# Shaping a nanobody against a Streptomyces GntR-type protein

The starting design is a nanobody that lays its three binding loops, the CDRs, across a largely helical surface of an HTH gntR-type domain-containing protein from Streptomyces.

Target sequence: MGPKSEPVYRTIREWIATGKYSPGSKLPSERTLSEELEIGRTALRQVLAKLVAEGVVEVHGRSSYRVPDRSVTTEAPADVEPNPGRSMASGRCTTTAG

Starting nanobody: EVQLVESGGGLVQPGGSLRLSCAASGRSFDIYNMAWFRQAPGQEREFVAGIKWIGNRTLYADSVRGRFTNSRDNSKNTLYLQMNSLRAEDTAVYYCAALLPSPRYSLSDESSYDYWGQGTLVTVSS

Modelled complex:
């Protein structure tokens, strides 16, 4: 990723982390994202490809993406209220220490 | 989460100048759009100036255009508002605000902003 891509990558991750885009919701189109984040389409696609590879977003159509709406269940039931997240899609299933 | 603290307010004569600062703490200041809003007693809070996180593009309310300059220094996590040619109608509490950019936000719409400072009072009086 280029230097301008790193802040855009962090922005999209922060959207998801803060709930601006909840699980299952669609992200804006590539055109809209390119305009609003002031980044070229090629660099944006590299950012989105990285986010897809990390499981943070998923492809929804041509030039369209969404936040995954899935639960990680294999490790959750044993420590339901706390379940260790193995991927970005399951951060709420950590073991409760307290 | 971002915490914002304004400073630099005070009493100044008409035609004078002040520089407001907004110190940000917390993560990722450099990815937030920032703005100044102000509220005079008995009035609704109004947009003053906004600045995007990238490209340094700024937007100003018509009432302050040409007199106020909004800028940011990401290395210091600080937003600035240079206010020149101050008038009595500029008297207000000035608030710093931050939002993550998104296609459905408006830089000038206070409901778009996620984080707010406590405010700093600017009084323009003879």
């Amino acid at each position: 990723m280029g230097p301008k891509s790193e802040p855009v990558y962090r922005t999209i991750r922060e959207w998801i982390a803060t709930g601006k885009y909840s699980p299952g919701s669609k992200l804006p189109s590539e055109r809209t994202l390119s305009e609003e984040l002031e980044i070229g389409r090629t660099a944006l696609r590299q950012v989105l490809a990285k986010l897809v590879a990390e499981g943070v977003v998923e492809v929804h159509g041509r030039s369209s993406y969404r936040v995954p709406d899935r639960s990680v269940t294999t490790e959750a039931p044993a420590d339901v209220e706390p379940n260790p997240g193995r991927s970005m899609a399951s951060g709420r299933c950590t073991t409760t220490a307290g | 989460e971002v915490q914002l603290v304004e400073s630099g307010g005070g009493l100044v004569q008409p035609g004078g100048s002040l520089r407001l600062s907004c110190a940000a703490s917390g993560r990722s200041f450099d990815i937030y759009n920032m703005a100044w809003f102000r509220q005079a007693p008995g009035q609704e809070r109004e947009f003053v100036a906004g600045i995007k996180w990238i490209g340094n593009r700024t937007l100003y309310a018509d009432s302050v255009r040409g007199r106020f300059t909004n800028s940011r220094d990401n290395s210091k996590n600080t937003l600035y508002l240079q206010m020149n040619s101050l008038r009595a109608e500029d008297t207000a509490v000035y608030y710093c605000a931050a939002l993550l950019p998104s296609p459905r936000y408006s830089l000038s719409d206070e409901s778009s902003y996620d984080y707010w400072g406590q405010g700093t009072l600017v009084t323009v009086s003879s």

Numbering runs sequentially along each chain, not by an antibody scheme. In CDR1, Asp30 forms a salt bridge with target Arg10, and Ile31 rests alongside. In CDR2, Trp53 lies against target Pro7, Val8 and Leu37, while Lys52 pairs with target Glu38. CDR3 gathers around target Trp15, and its Asp114 pairs with target Lys20.

All structures and effects on binding here are computed, and none has been tested experimentally. Each design mutates the reference, the best nanobody so far, which stays in place until another scores above it.

## I31L and D114W

Ile31 touches target Pro7, Arg10 and Thr11, and Asp114 pairs with target Lys20. What happens with leucine and tryptophan in their places?

Result: The design scores below the reference, with no reliable pose. Tryptophan cannot keep the salt bridge, a plausible cost, though the leucine may also contribute.

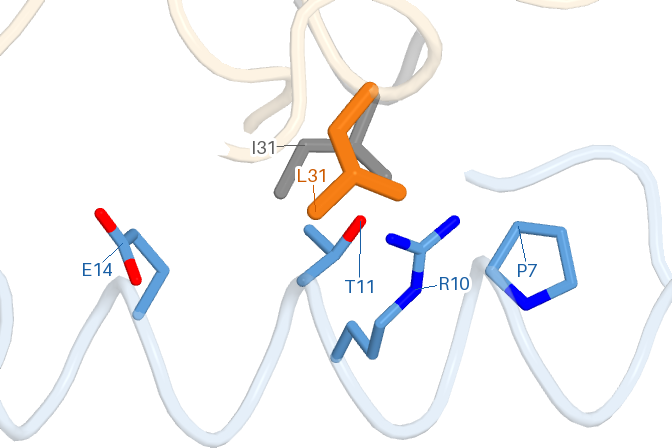
I31L beside target Pro7, Arg10, Thr11 and Glu14, with the old side chain gray, the new one orange and target residues blue. Only one of the repeated predictions is pictured each time, with dashes for its possible hydrogen bonds; a bond that most other predictions lack is treated as absent in the text.

## R27E and I31E

Arg27 only grazes target Glu14, while Ile31 sits against target Pro7, Arg10 and Thr11. How does glutamate fare at both positions?

Result: The pair scores below the reference, and its placement is uncertain. A charge at position 31 may sacrifice nonpolar contact, even with target Arg10 nearby.

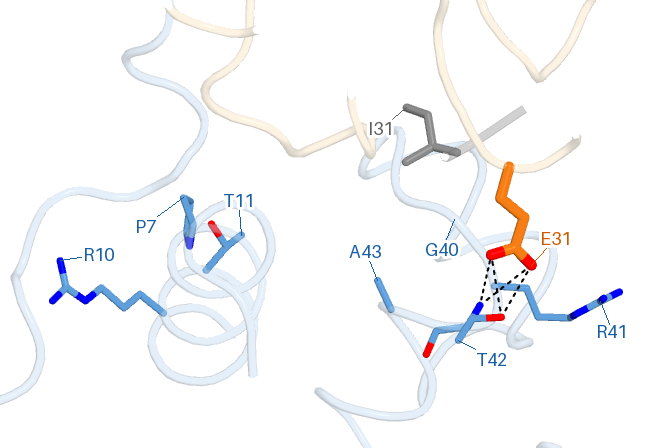
I31E with target Pro7, Arg10, Thr11 and Gly40 through Ala43.

## I31T, L100R and S102L

Ile31 meets the target's Pro7 patch, Leu100 touches target Glu14, Trp15 and Lys20, and Ser102 touches that same tryptophan. What if they become threonine, arginine and leucine?

Result: This combination scores below the reference and yields no dependable pose. Making two hydrophobic contact residues polar could be responsible.

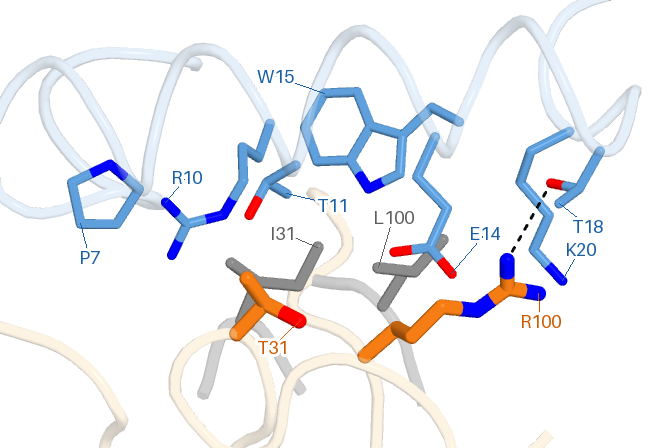
I31T and L100R among target Pro7, Arg10, Thr11, Glu14, Trp15 and Lys20.

## S28H and I54R

Ser28 scarcely reaches target Arg10, and Ile54 lies against target Lys4 and Glu38. What do histidine and arginine, respectively, do here?

Result: The design scores far above the reference and replaces it. His28 rests on target Arg10 and hydrogen-bonds to it. Arg54 forms a salt bridge with target Glu38 and hydrogen-bonds to the backbone there and at target Leu37. Binder Asn56 also gains a hydrogen bond to that glutamate. Longer polar side chains seem to suit both sites, though their contributions cannot be separated here.

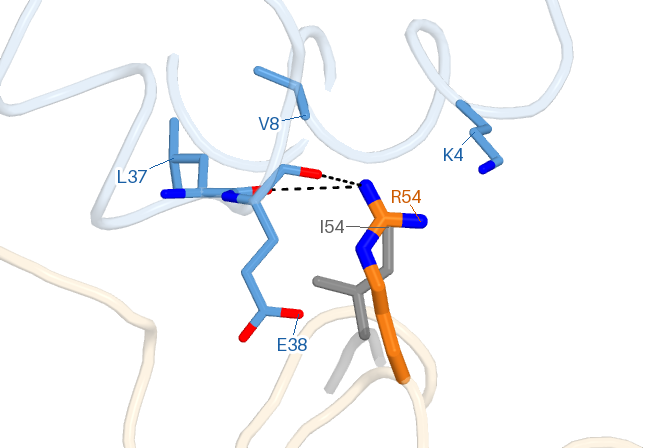
I54R beside target Lys4, Val8, Leu37 and Glu38.

## R54K and S102K

Arg54 engages target Leu37 and Glu38, while Ser102 now touches target Trp15 and Lys20. What follows if both become lysine?

Result: The design scores far below the reference, without a trustworthy pose. Lysine keeps arginine's charge but lacks its broad hydrogen-bonding group, which may matter. S102K could also be at fault.

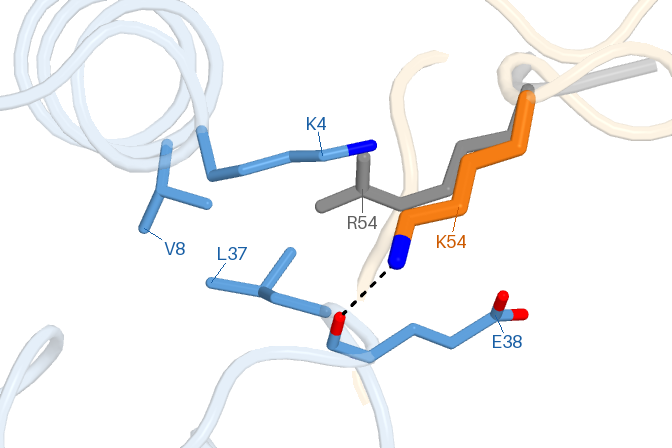
R54K near target Lys4, Val8, Leu37 and Glu38.

## N56R and S102K

Asn56 hydrogen-bonds to target Glu38, and Ser102 lies by target Trp15 and Lys20. How does a positive charge at each position play out?

Result: It scores far below the reference, and the binding geometry is unresolved. Arginine might crowd binder Arg54, or the lysine shared with the previous design might fit poorly.

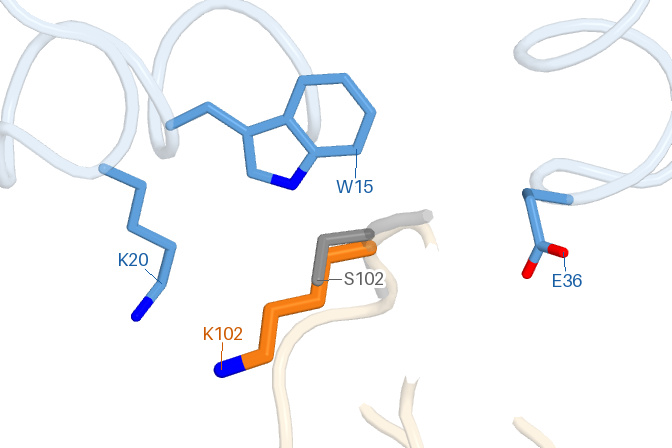
S102K with target Trp15, Lys20 and Glu36.

## I31L and L100F

Ile31 contacts target Pro7, Arg10 and Thr11; Leu100 contacts target Thr11, Glu14, Trp15 and Lys20. What if both stay hydrophobic but change shape?

Result: The reshaped design scores far below the reference. No convincing pose emerges, but the outcome suggests that shape matters at one or both sites.

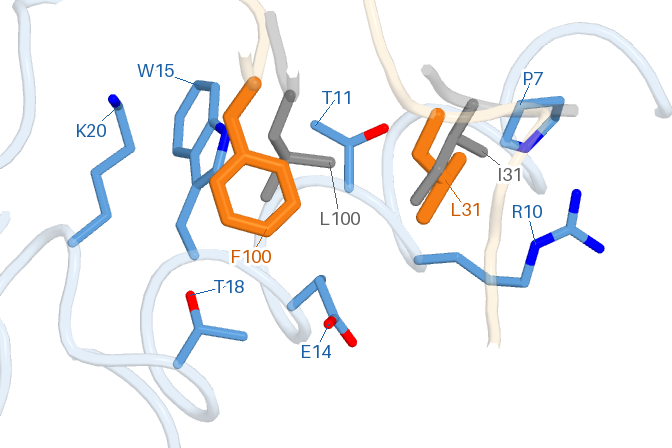
L100F and I31L among target Pro7, Arg10, Thr11, Glu14, Trp15 and Lys20.

## P101V

The backbone of Pro101 hydrogen-bonds to target Trp15. What comes of trading its ring for valine?

Result: Valine scores above proline, and this design becomes the reference. The backbone bond survives, and Val101 touches target Thr11 as binder Ile31 gives up that contact. The branched side chain, or a less constrained backbone, may help the loop settle.

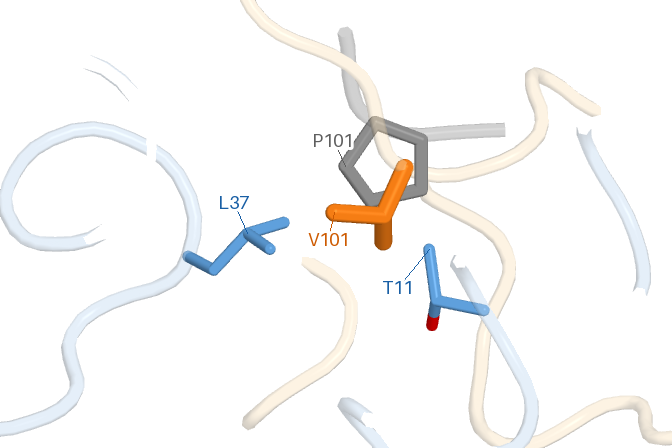
P101V beside target Thr11 and Leu37.

## L100Y and S102L

In this reference, Leu100 touches target Glu14 and Trp15, and Ser102 touches target Lys20. How does the site respond to the larger tyrosine and leucine?

Result: Together they score far below the reference. Tyr100 meets target Glu14, Thr18 and Lys20 but leaves Trp15, while Leu102 touches target Trp15 and Lys20. Losing the fit of Leu100 against the tryptophan may outweigh the added contacts.

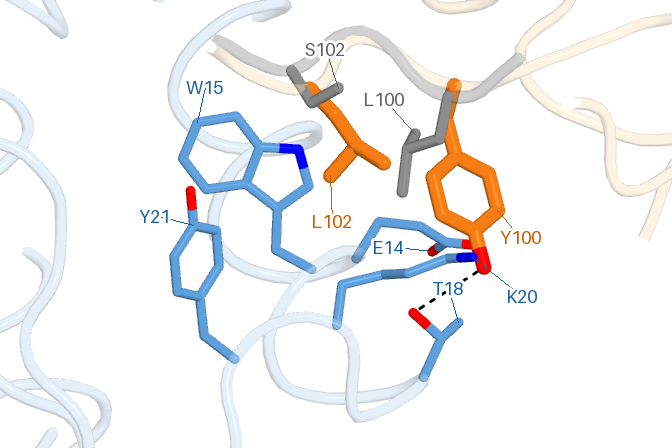
L100Y and S102L with target Glu14, Trp15, Thr18, Lys20 and Tyr21.

## H28S, R54I and S102I

His28 leans on target Arg10, Arg54 bonds to target Lys4, Leu37 and Glu38, and Ser102 touches target Lys20. What if the first two revert and the third becomes isoleucine?

Result: The design scores far below the reference. Ser28 still hydrogen-bonds to target Arg10, Ile102 touches target Trp15 and Lys20, and Tyr32 gains a bond to target Glu14. However, Ile54 merely rests on target Glu38, and binder Trp53, Asn56 and Val101 all lose contacts. The dismantled CDR2 network is a likely cause.

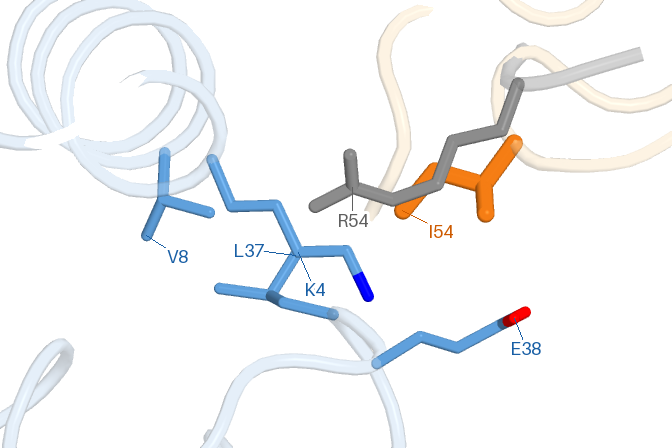
R54I near target Lys4, Val8, Leu37 and Glu38.

## D30N

Asp30 forms a salt bridge with target Arg10. How does asparagine, similar in size but neutral, compare?

Result: This lone mutation scores far below the reference. Asn30 loses the salt bridge and only brushes target Pro7, so the negative charge appears to be what matters.

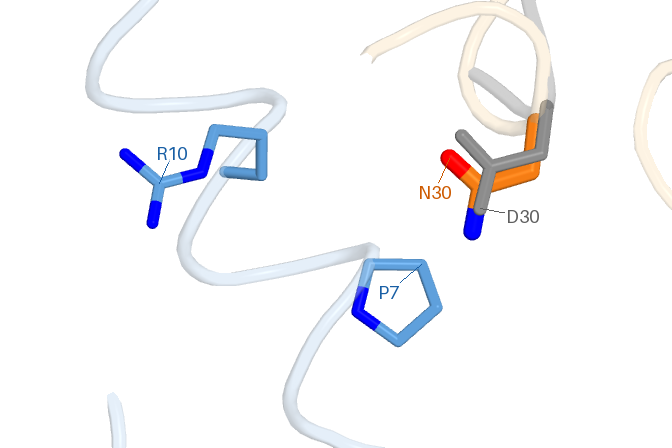
D30N beside target Pro7 and Arg10.

## R54L

Arg54 pairs with target Glu38 and hydrogen-bonds to the target backbone at Lys4, Leu37 and Glu38. What does leucine do in its place?

Result: Leucine scores far below arginine. It touches target Glu38 without any of those polar bonds, and binder Trp53 loses contact with target Leu37. With nothing else mutated, this is the clearest evidence for the value of Arg54.

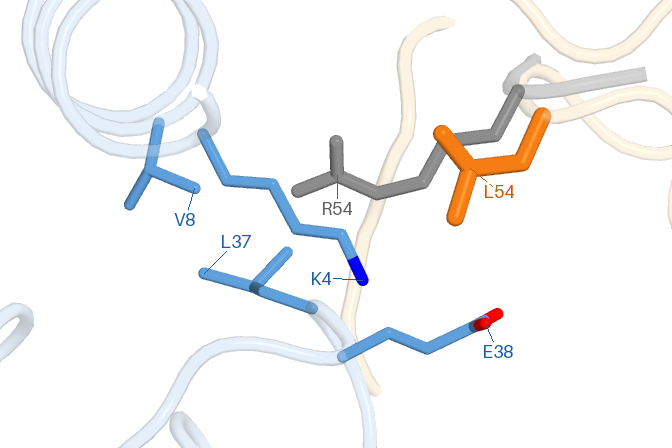
R54L with target Lys4, Val8, Leu37 and Glu38.

## R54F and Y115I

Arg54 holds its network around target Glu38, whereas Tyr115 has no consistent partner on the target. What happens with phenylalanine and isoleucine, respectively?

Result: The pair scores far below the reference. Phe54 lies against target Lys4 and Glu38, Trp53 gains target Val8, and Ile115 remains unengaged. Aromatic packing apparently cannot replace arginine's polar bonds, though Y115I may have an indirect cost.

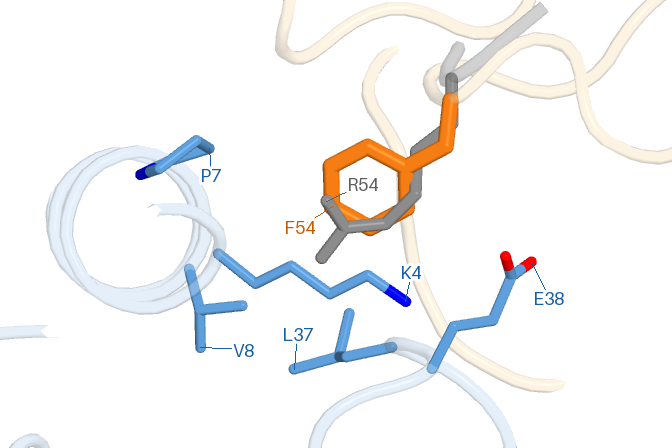
R54F among target Lys4, Pro7, Val8, Leu37 and Glu38.

## R27N, S102R and Y105K

Arg27 makes no lasting target contact, Ser102 touches target Lys20, and Tyr105 skims target Glu36. Where do asparagine, arginine and lysine take the design?

Result: It scores far above the reference, and all three mutations carry forward. Arg102 lies against target Trp15 and Lys20, despite the lysine's like charge. Asn27 and Lys105 have no stable target partners, and Val101 loses target Thr11. Arginine's flat end may suit the tryptophan ring, but the contacts do not clearly explain the gain, and no mutation can be credited alone.

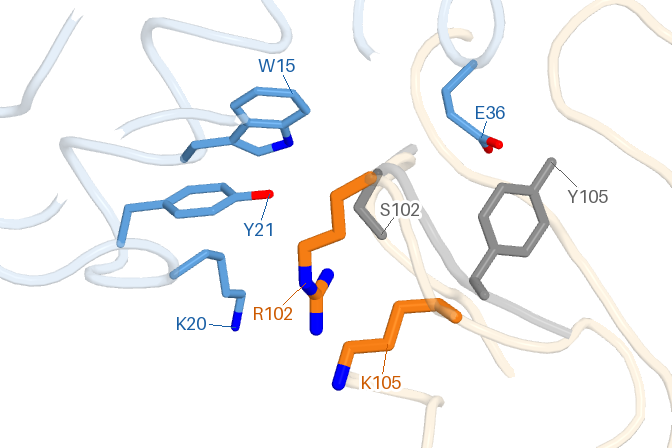
S102R and Y105K with target Trp15, Lys20, Tyr21 and Glu36.

## H28Y

His28 both rests on target Arg10 and hydrogen-bonds to it. What difference does tyrosine make?

Result: The design scores about level with the reference, so histidine stays. The pose shifts, and Tyr28 touches target Arg10 and Glu14 without the hydrogen bond. Broader packing may offset that loss.

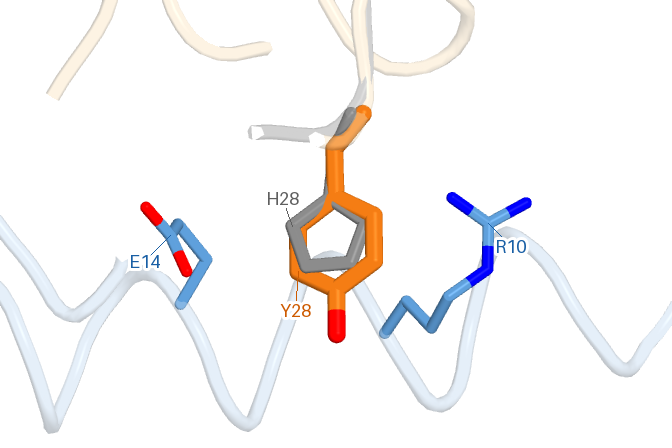
H28Y beside target Arg10 and Glu14, with the old binder overlaid on the new pose.

## I31L, R54L and L100G

Ile31 touches target Pro7, Arg10, Thr11 and Glu14. Arg54 bonds to the target backbone, and Leu100 covers target Glu14, Trp15 and Lys20. What if the first two become leucine and the last glycine?

Result: The design scores far below the reference and cannot be placed reliably. R54L is already costly alone, and glycine probably adds to the loss by removing a packing side chain.

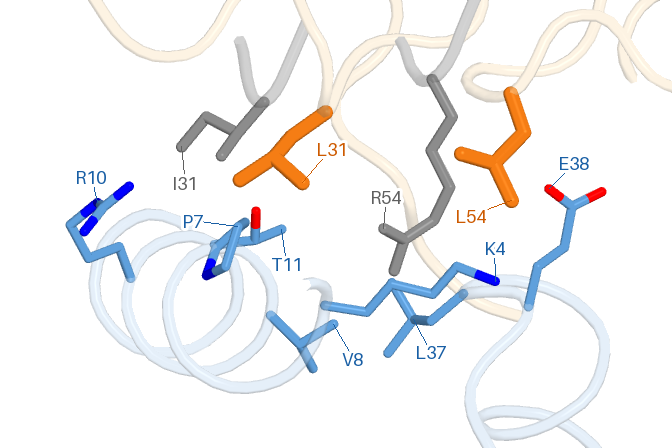
I31L and R54L among target Lys4, Pro7, Arg10, Thr11, Leu37 and Glu38.

## The final design and what the target wants

The best design combines R27N, S28H, I54R, P101V, S102R and Y105K. It scores far above the starting nanobody, and its interface is predicted with confidence.

Final nanobody: EVQLVESGGGLVQPGGSLRLSCAASGNHFDIYNMAWFRQAPGQEREFVAGIKWRGNRTLYADSVRGRFTNSRDNSKNTLYLQMNSLRAEDTAVYYCAALLVRPRKSLSDESSYDYWGQGTLVTVSS

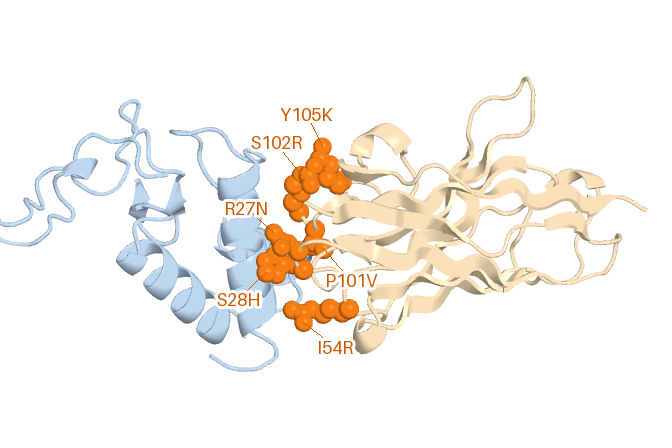
The final complex, with the target pale blue, the binder pale orange and side chains that differ from the start as orange spheres.

The predictions most clearly favor two charged binder residues: aspartate at 30, facing target Arg10, and arginine at 54, reaching the target backbone at Lys4, Leu37 and Glu38. In the final model Arg54 keeps those hydrogen bonds without its salt bridge, suggesting that it offers more than charge. Asn56 supports it by bonding to target Glu38, while position 28 accepts histidine or tyrosine against target Arg10.

Along the target helix from Pro7 to Trp15, the favored design keeps Ile31, Trp53 and Leu100 for hydrophobic packing and prefers valine to proline at 101. Pro103 spans target Trp15, Pro28, Thr32 and Glu36, and Asp114 pairs with target Lys20. Arg102 is favored in the company of Asn27 and Lys105, so a nearby like charge need not rule out a residue.

The predictions argue against neutralizing Asp30 or putting a hydrophobic residue at 54. They also discourage replacing Ile31 or Leu100 and using lysine at 54 or 102, although that evidence comes only from combined mutations.